The target was a protein sequence from an alphaproteobacterial UbiD family decarboxylase, possibly a single domain of the enzyme. Its binding site combined an exposed strand edge with a largely hydrophobic helix face. All structures and binding effects described here were predicted by computer, and none was measured in a laboratory.

Target sequence: MPPEACSYRIAVLSIAKRYAGQARRVMLGLWSLLPQFTYTKLLIVVDEDINVRSWDDVMWAVATRSDPSRDLVAINDTPIDYLDFASPKSGLGGKLGIDATTKIAPEVDREWGQVLAMDPAVAARVDEIWGRLGLDVNHLKGTA

Starting minibinder, 74 residues: DSKISVKYFVDDDGTAVVYFVDVDDDDKDDDDDGRIHFAMVFDGGGEVDEDFLRNLARFLKSDADFADDDDDDD

Predicted starting complex, target first:
Amino acid sequence: MPPEACSYRIAVLSIAKRYAGQARRVMLGLWSLLPQFTYTKLLIVVDEDINVRSWDDVMWAVATRSDPSRDLVAINDTPIDYLDFASPKSGLGGKLGIDATTKIAPEVDREWGQVLAMDPAVAARVDEIWGRLGLDVNHLKGTA
Amino acid sequence: DSKISVKYFVDDDGTAVVYFVDVDDDDKDDDDDGRIHFAMVFDGGGEVDEDFLRNLARFLKSDADFADDDDDDD
Repeated sequence: MPPEACSYRIAVLSIAKRYAGQARRVMLGLWSLLPQFTYTKLLIVVDEDINVRSWDDVMWAVATRSDPSRDLVAINDTPIDYLDFASPKSGLGGKLGIDATTKIAPEVDREWGQVLAMDPAVAARVDEIWGRLGLDVNHLKGTA
Repeated sequence: DSKISVKYFVDDDGTAVVYFVDVDDDDKDDDDDGRIHFAMVFDGGGEVDEDFLRNLARFLKSDADFADDDDDDD
């Protein structure tokens, strides 16, 4: 049986992005102020419009709203569950945070809205088709 | 007296999904569309401690309040 007060290994959190550096501040707070996150190796922070129950949506946010050169927090030699066999030392390992929230100045020095945008009519057709494919694909994968 | 309503689900592999809704408004105005939604997914046992959830919700609400503190409330 797992130990008492099992700590979480992976968490995805949606927040209402309000200020620059917010995702990092929240990650640091979760890791250091809430004992239940002591062993959490991976934190992904996304905007409130992201469905945290959908890995596709979370990974979309990671792909489109994060850049590894800006948006990673990596901390070595932090407390890790001694039962976590992936850790490099018993009881010590790394933490990784991914800030997949919308970036606002000064987190970015270019216009954020320069993300490639589809023609709205094309985007609506693509969304309709992918919605159907997503339902069908999820159903097929659920049988696997 | 502010209350955080918490809903959570734990799937078969122990993954928990937690929703935090701030629905406690003593005056019960129709201004409850100002509720705060945080959503979190994490792996954890099949059991979610209410004190943990309350502390987590309090921390997240504190961050939301910090974000809104620009002298409007002072």

In the starting model, the binder's third strand paired with the target's strand through backbone hydrogen bonds, from binder Ala39, Val41 and Asp43 to target Ser14, Val12 and Ile10. The binder's helix laid Phe52, Leu56 and Phe59 across a patch that included target Val26, Leu30, Leu34 and Phe37. Further along, binder Asp63 and Asp68 formed salt bridges with target Arg25 and Arg18. Each design was made from, and compared with, the best one so far, called the parent.

## Design 1

Ala39→Tyr changed a third-strand residue that hydrogen bonded through its backbone to target Ser14. I read the prediction as a loss for binding. The variant could not be placed on the target with confidence, so its contacts were unknown. A large ring may not have fitted beside the paired strands. The starting design remained the parent.

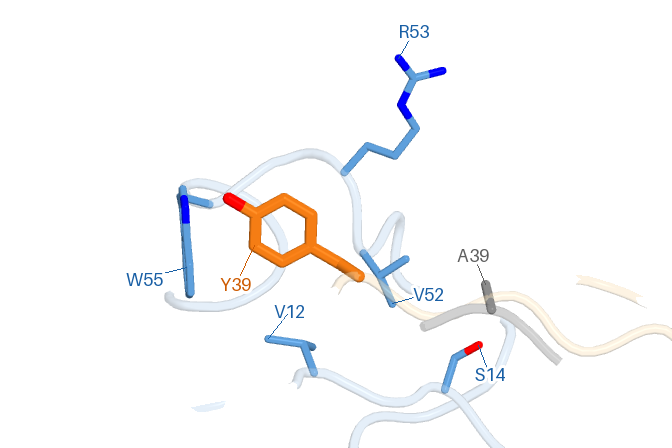
Ala39→Tyr overlaid on the parent's pose near target Val12, Ser14 and Val52, with the old side chain gray, the new one orange and target residues blue. Throughout, dashed lines are the polar contacts of just the one model drawn; a bond that most other predictions lack is treated as absent in the text.

## Design 2

Val41→Arg altered a residue that paired with the backbone of target Val12 and touched target Val52 and Arg53. The predicted call was a gain for binding. Arg41 kept the pairing, lay against target Val12, Val52 and Trp55, and hydrogen bonded to the backbone of Val52 and Arg53. Its long stem and polar tip probably suited a spot offering both hydrophobic surface and free carbonyls. Although binder Asp43 lost some contacts with target Arg9 and Ile10, this design became the parent.

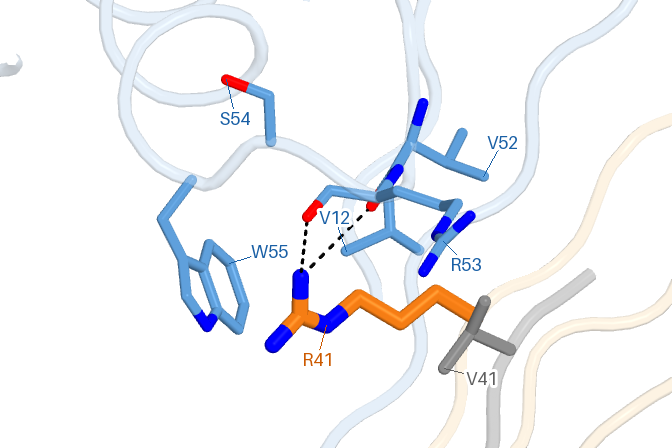
Val41→Arg beside target Val12, Val52, Arg53 and Trp55.

## Design 3

His37→Arg replaced a third-strand residue that only grazed target Ser14, Ala16 and Arg18. With this change, predicted binding came out far stronger than the parent's. Arg37 made no lasting target contact, while binder Glu47, in the loop after the strand, now rested against target Cys6. The contacts did not explain so large a gain, which may have been indirect. Arg37 was carried forward.

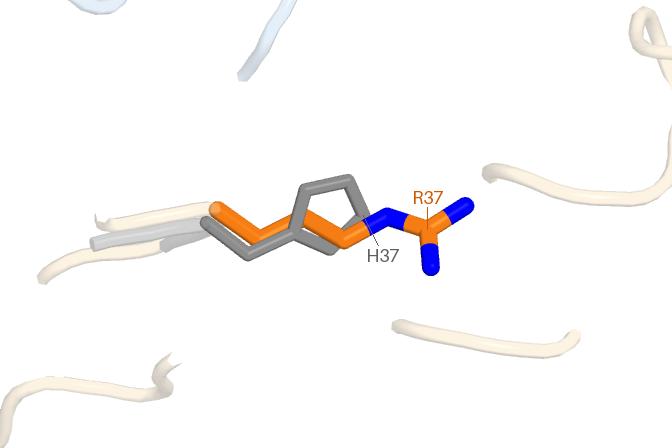
His37→Arg, with the old binder overlaid on the new pose and no target residue near enough to draw.

## Design 4

Ser5→Arg, Ala16→Thr and Phe52→Leu came together. Binder Ser5 had no steady contact, Ala16 brushed target Tyr8, and Phe52 in the helix touched target Gln36 and Phe37. Carrying all three, the binder was predicted to be greatly impaired.

Leu52 kept those neighbors and reached target Tyr8, while Arg5 and Thr16 made no steady contact. Backbone bonds from binder Asp43 to target Arg9 and from binder Glu47 to target Cys6 disappeared. That end of the pairing may have loosened, but no single change could be blamed, and none was kept.

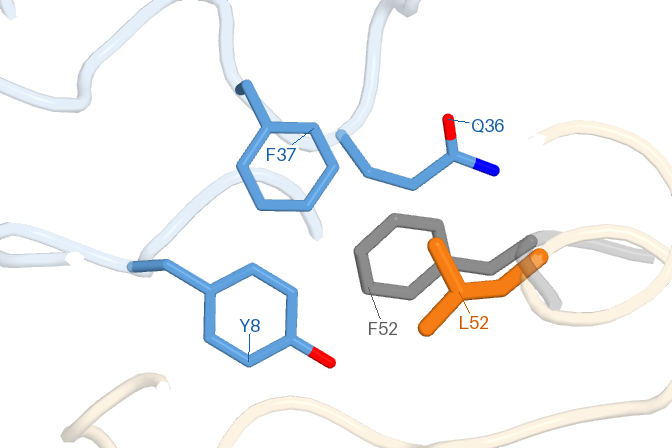
Phe52→Leu with target Tyr8, Gln36 and Phe37.

## Design 5

Ile4→Tyr and Tyr8→His changed binder first-strand residues with no steady target contact. They came with Gly46→Val, at a loop residue that skimmed target Cys6, Ser7 and Tyr8. The computed assessment placed this design far below the parent.

Val46 sat more closely against those target residues, and Tyr4 and His8 stayed out of contact. The backbone bonds of binder Asp43 to target Arg9 and Glu47 to target Cys6 were again lost. The loop might have needed glycine's flexibility, though the other changes could have disturbed the fold. The parent stood.

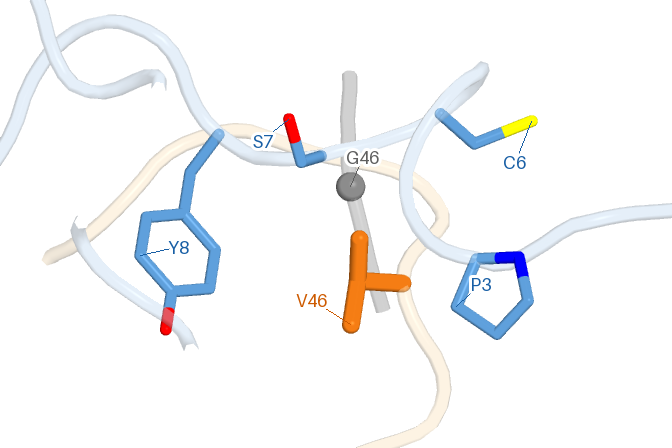
Gly46→Val near target Pro3, Cys6, Ser7 and Tyr8.

## Design 6

This design combined Ile4→Val, Phe9→Leu and Ala39→Val. Binder Ile4 had no steady contact, Phe9 leaned on target Arg53, and Ala39 paired with target Ser14. The binder was expected to stick about as well as the parent.

Val39 kept the pairing and added contact with target Val52, Leu9 only grazed Arg53, and Val4 stayed clear. Position 39 seemed to have room for a small branched side chain where tyrosine had fared poorly, although opposing effects could have cancelled. The changes were not kept.

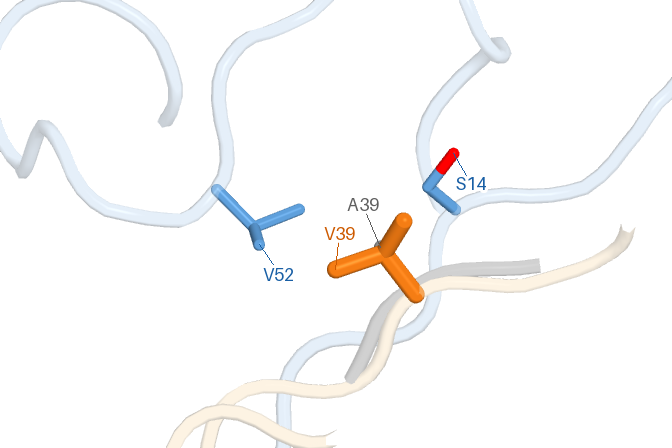
Ala39→Val beside target Ser14 and Val52.

## Design 7

Phe20→Leu changed a second-strand residue with no steady target contact. As I saw it, the prediction was a large loss for binding. Leu20 was also out of contact, yet binder Glu47 lost its hold on target Cys6. The ring may have supported the binder's own fold, an inference the interface contacts could not settle. Phe20 stayed.

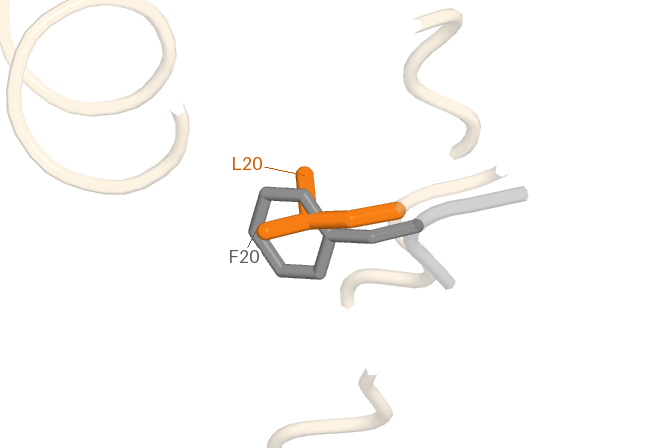
Phe20→Leu, with no target residue close enough to be shown.

## Design 8

Phe9→Tyr, Asp33→Asn and Phe59→Asn were made at once. Binder Phe9 touched target Arg53, and Asp33 was a loop residue without steady contact. Phe59 covered target Val26, Gly29, Leu30, Leu33 and Leu34. The computed verdict on binding was a large loss.

Of that patch, Asn59 reached only Leu34. Tyr9 touched target Arg53 and Leu140, and Asn33 remained out of contact. Putting a small amide over a hydrophobic surface was a plausible cause, but it was not tested alone. The design was dropped.

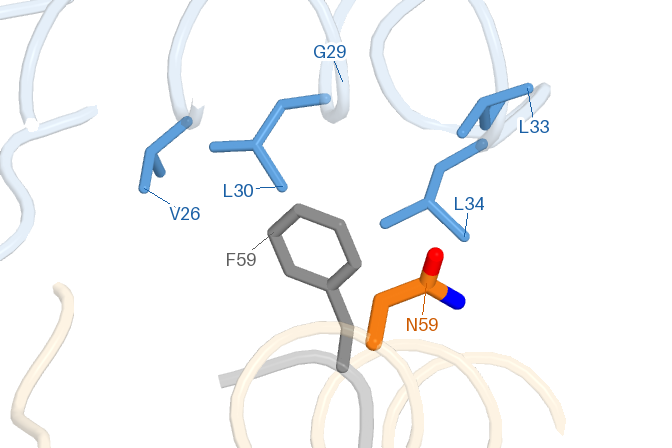
Phe59→Asn facing target Val26, Gly29, Leu30, Leu33 and Leu34.

## Design 9

Arg41→Asn replaced the residue that paired with target Val12, touched Val52 and Trp55, and bonded to the backbone of Val52 and Arg53. With asparagine, modelled binding came out far weaker than the parent's.

Asn41 retained its contacts with Val12 and Val52 but missed Arg53 and Trp55. The backbone bonds to target Arg9 and Cys6 also went. A polar group on so short a stem apparently could not span the site, and Arg41 was retained.

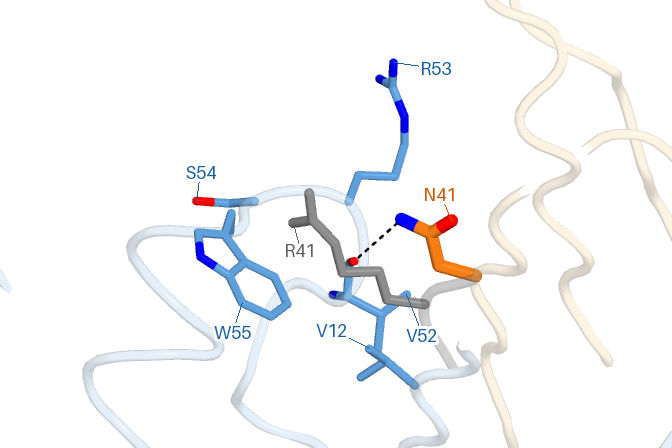
Arg41→Asn among target Val12, Val52, Arg53 and Trp55.

## Design 10

Asn55→Gln lengthened a helix residue that lightly touched target Leu34. The binder carrying it was essentially unchanged in predicted binding. Gln55 brushed target Leu34, Pro35 and Gln36, probably too lightly to matter at this edge of the site. The parent was kept.

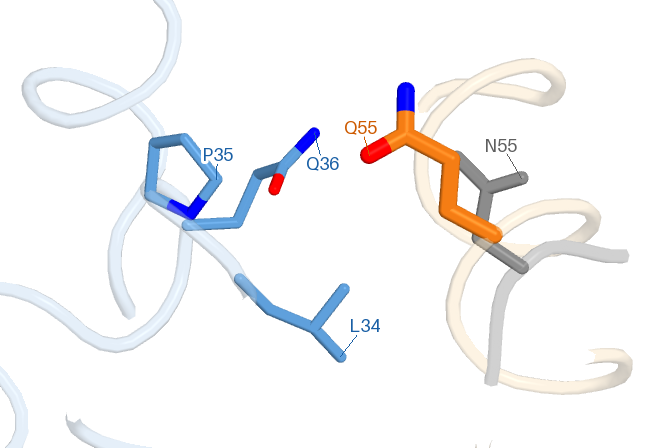
Asn55→Gln near target Leu34, Pro35 and Gln36.

## Design 11

Asp71→Glu changed a residue in the binder's acidic tail that had no steady target contact. The prediction put it level with the parent. Glu71 formed a salt bridge with target Arg18, but an exposed ion pair on a flexible tail competes with water and was probably worth little. It was not carried forward.

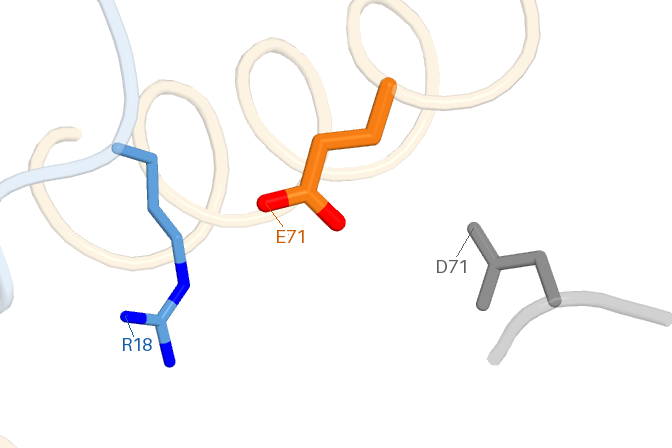
Asp71→Glu and target Arg18, with the old binder overlaid on the new pose.

## Design 12

Phe38→Met replaced a third-strand ring that just reached target Leu13 and Ser14. This binder was predicted to stick far worse than the parent.

Met38 made the same faint contacts. Elsewhere, binder Tyr19 met target Arg53, and binder Glu47 came away from target Cys6. The local contacts did not account for the drop, though a rigid ring may have braced the strand better than flexible methionine. The change was discarded.

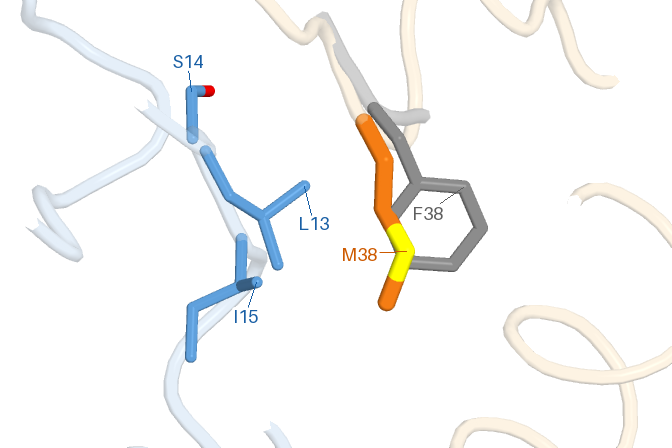
Phe38→Met beside target Leu13, Ser14 and Ile15.

## Design 13

Asp1→Gly, Phe38→Tyr and Phe42→Leu came together. Binder Asp1 had no steady contact, Phe38 grazed target Leu13 and Ser14, and Phe42 sat against target Tyr8, Ala11 and Phe37. I took the computed result as a gain for binding.

Tyr38 settled against target Leu13 and Ile15, Leu42 kept the old ring's partners, and Gly1 stayed free. Binder Met40 also reached target Leu30, while binder Arg37 came near the like charge of target Arg18. Closer hydrophobic packing along the strand may have helped, but the credit could not be divided. All three changes entered the new parent.

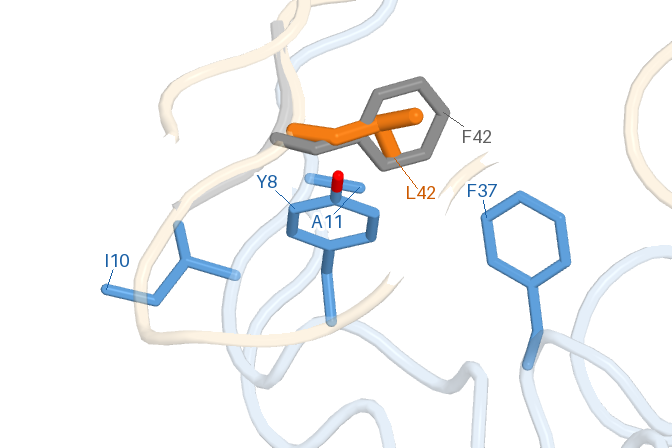
Phe42→Leu with target Tyr8, Ile10, Ala11 and Phe37.

## Design 14

This design joined Asp49→Glu, Leu56→Tyr and Phe59→Met. Binder Asp49 skimmed target Cys6, Leu56 touched target Phe37, and Phe59 covered the target helix from Val26 to Leu34. The predicted call for binding was a large loss.

No reliable placement emerged, so new contacts could not be read. Enlarging one helix residue while removing a neighbor's ring may have spoiled the hydrophobic fit, although the three effects were inseparable. The parent stood.

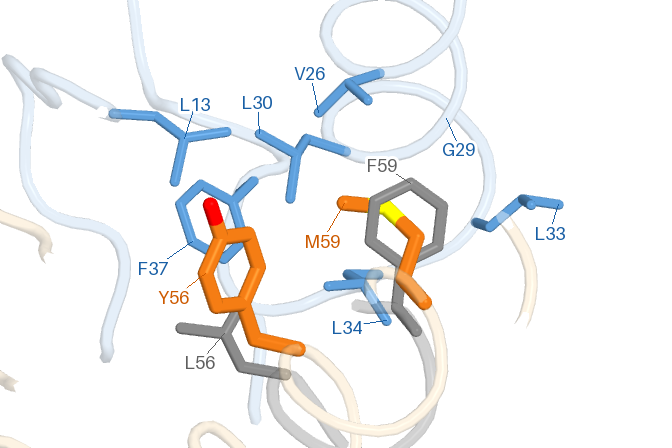
Phe59→Met and Leu56→Tyr overlaid on the parent's pose, near target Val26, Leu30, Leu34 and Phe37.

## Design 15

Asp68→Asn removed the charge from a helix residue that formed a salt bridge with target Arg18. Predicted binding came out about equal to the parent's. Asn68 had no steady contact, so the bridge had gone at no evident cost. As with Glu71, pairing with Arg18 seemed to matter little. Asp68 was left in place.

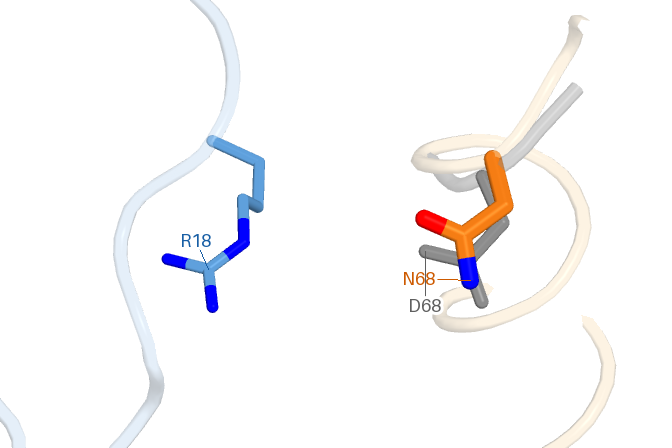
Asp68→Asn near target Arg18.

## Design 16

Leu60→Arg changed a helix residue in faint contact with target Leu13. With it, the binder was greatly impaired in predicted binding.

Arg60 found no steady partner. The loop's contacts shifted too: binder Glu47 traded its backbone bond with target Cys6 for one to target Tyr8, and binder Val48 left that tyrosine. A charge at this probably sheltered position may have upset how the helix lay against the strands. Leu60 stayed.

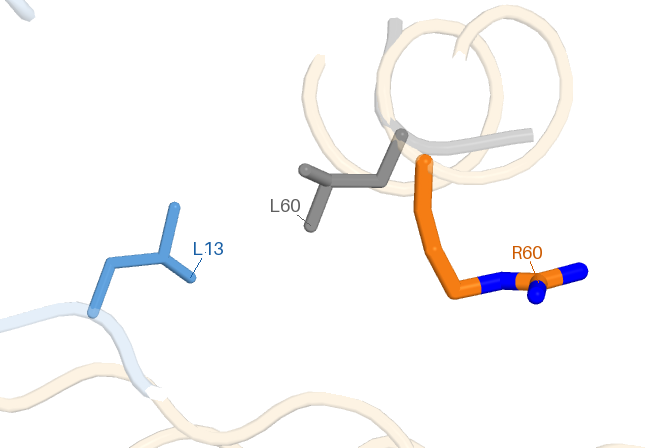
Leu60→Arg beside target Leu13.

## Design 17

Val17→Phe enlarged a second-strand residue that rested against target Arg53. The calculation placed it level with the parent. Phe17 touched target Val52 as well as Arg53, suggesting that this edge had room for a ring but offered little reward for one. It was not adopted.

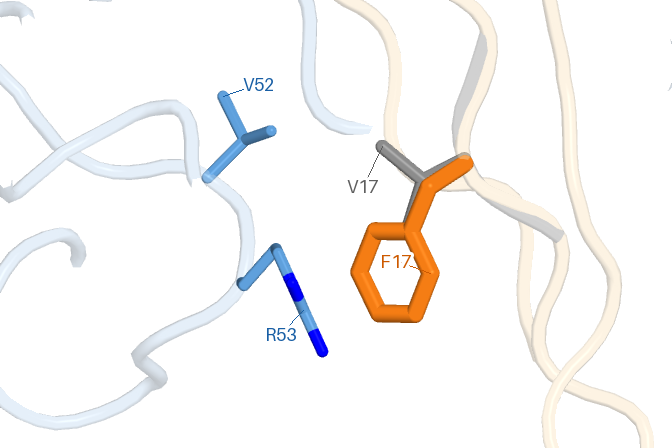
Val17→Phe with target Val52 and Arg53, the old binder overlaid on the new pose.

## Design 18

Arg41→Met replaced the side chain that lay along target Val12, Val52 and Trp55 and bonded to the backbone of Val52 and Arg53. The binder was expected to stick worse than the parent.

Met41 kept the strand pairing and the hydrophobic contacts but lost the bonds to Val52 and Arg53. Binder Leu42 also left target Ala11, and Glu47 switched its backbone bond from target Cys6 to Tyr8. Taken with valine and asparagine, this suggested that the site favored length and hydrogen-bond donors together. Arg41 was retained.

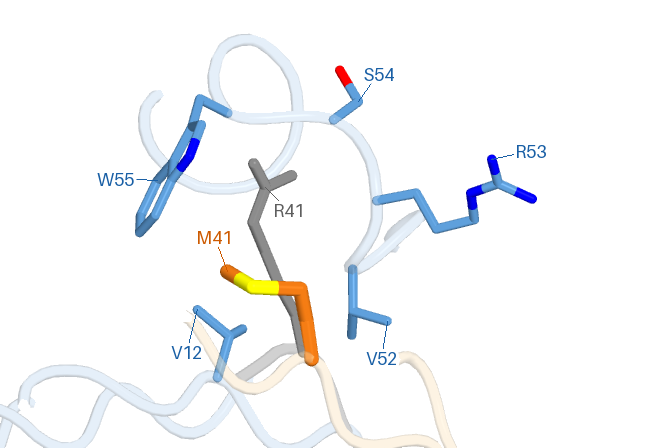
Arg41→Met among target Val12, Val52, Arg53 and Trp55.

## Design 19

Phe9→Tyr was made alone, at a first-strand residue with no steady target contact in this parent. My reading of the prediction was a loss for binding. Tyr9 grazed target Arg53, and binder Glu47 lost its backbone bond to target Cys6. These contacts did not show why a hydroxyl should matter, but the result cautioned against blaming Design 8 on Asn59 alone. The change was not kept.

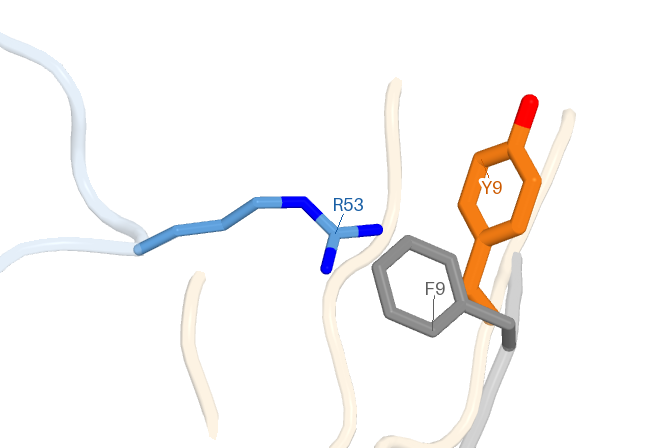
Phe9→Tyr near target Arg53.

## The best design and what the target favored

The best was Design 13, carrying Asp1→Gly, His37→Arg, Phe38→Tyr, Val41→Arg and Phe42→Leu. Its interface was modelled with confidence, and its predicted binding was far better than that of the starting design.

Final sequence: GSKISVKYFVDDDGTAVVYFVDVDDDDKDDDDDGRIRYAMRLDGGGEVDEDFLRNLARFLKSDADFADDDDDDD

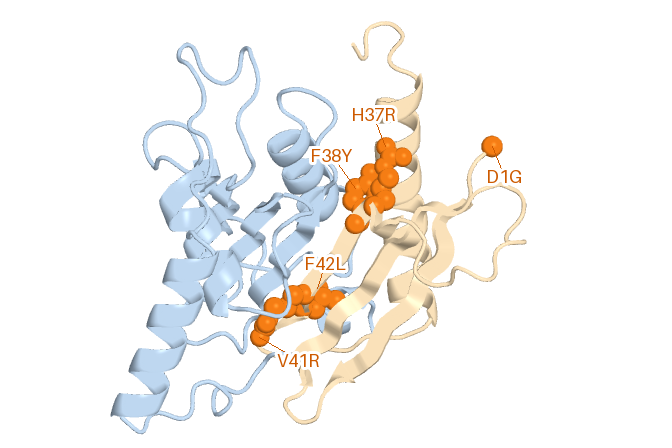
The whole final complex, with the target pale blue, the binder pale orange and side chains that differ from the start as orange spheres.

The predictions favored a binder strand paired with the target from Arg9 to Ala16. Binder position 41 did best with arginine, which reached both target Trp55 and the backbone of Val52 and Arg53. Position 39 suited a small side chain, 38 an aromatic ring, and 40 and 42 hydrophobic residues. Arginine was strongly favored over histidine at 37, for reasons the contacts left unclear.

On the binder's helix, the favored designs kept Phe52, Leu56, Phe59 and Leu60 toward the target's hydrophobic face, though only Leu60 was tested alone. Binder Asp63 kept its polar contacts with target Tyr19, Gln22 and Arg25 and was never varied. Salt bridges to target Arg18 and extra contacts from binder positions 17 and 55 made little predicted difference.

The predictions argued against a bulky ring at binder position 39, a charge at 60, tyrosine at 9, and removal of the rings at 20 or 38, even though several of these residues scarcely met the target. Many weaker designs also lost the backbone bond between binder Glu47 and target Cys6. Whether that was cause or symptom was unknown, but the predictions favored keeping that loop seated.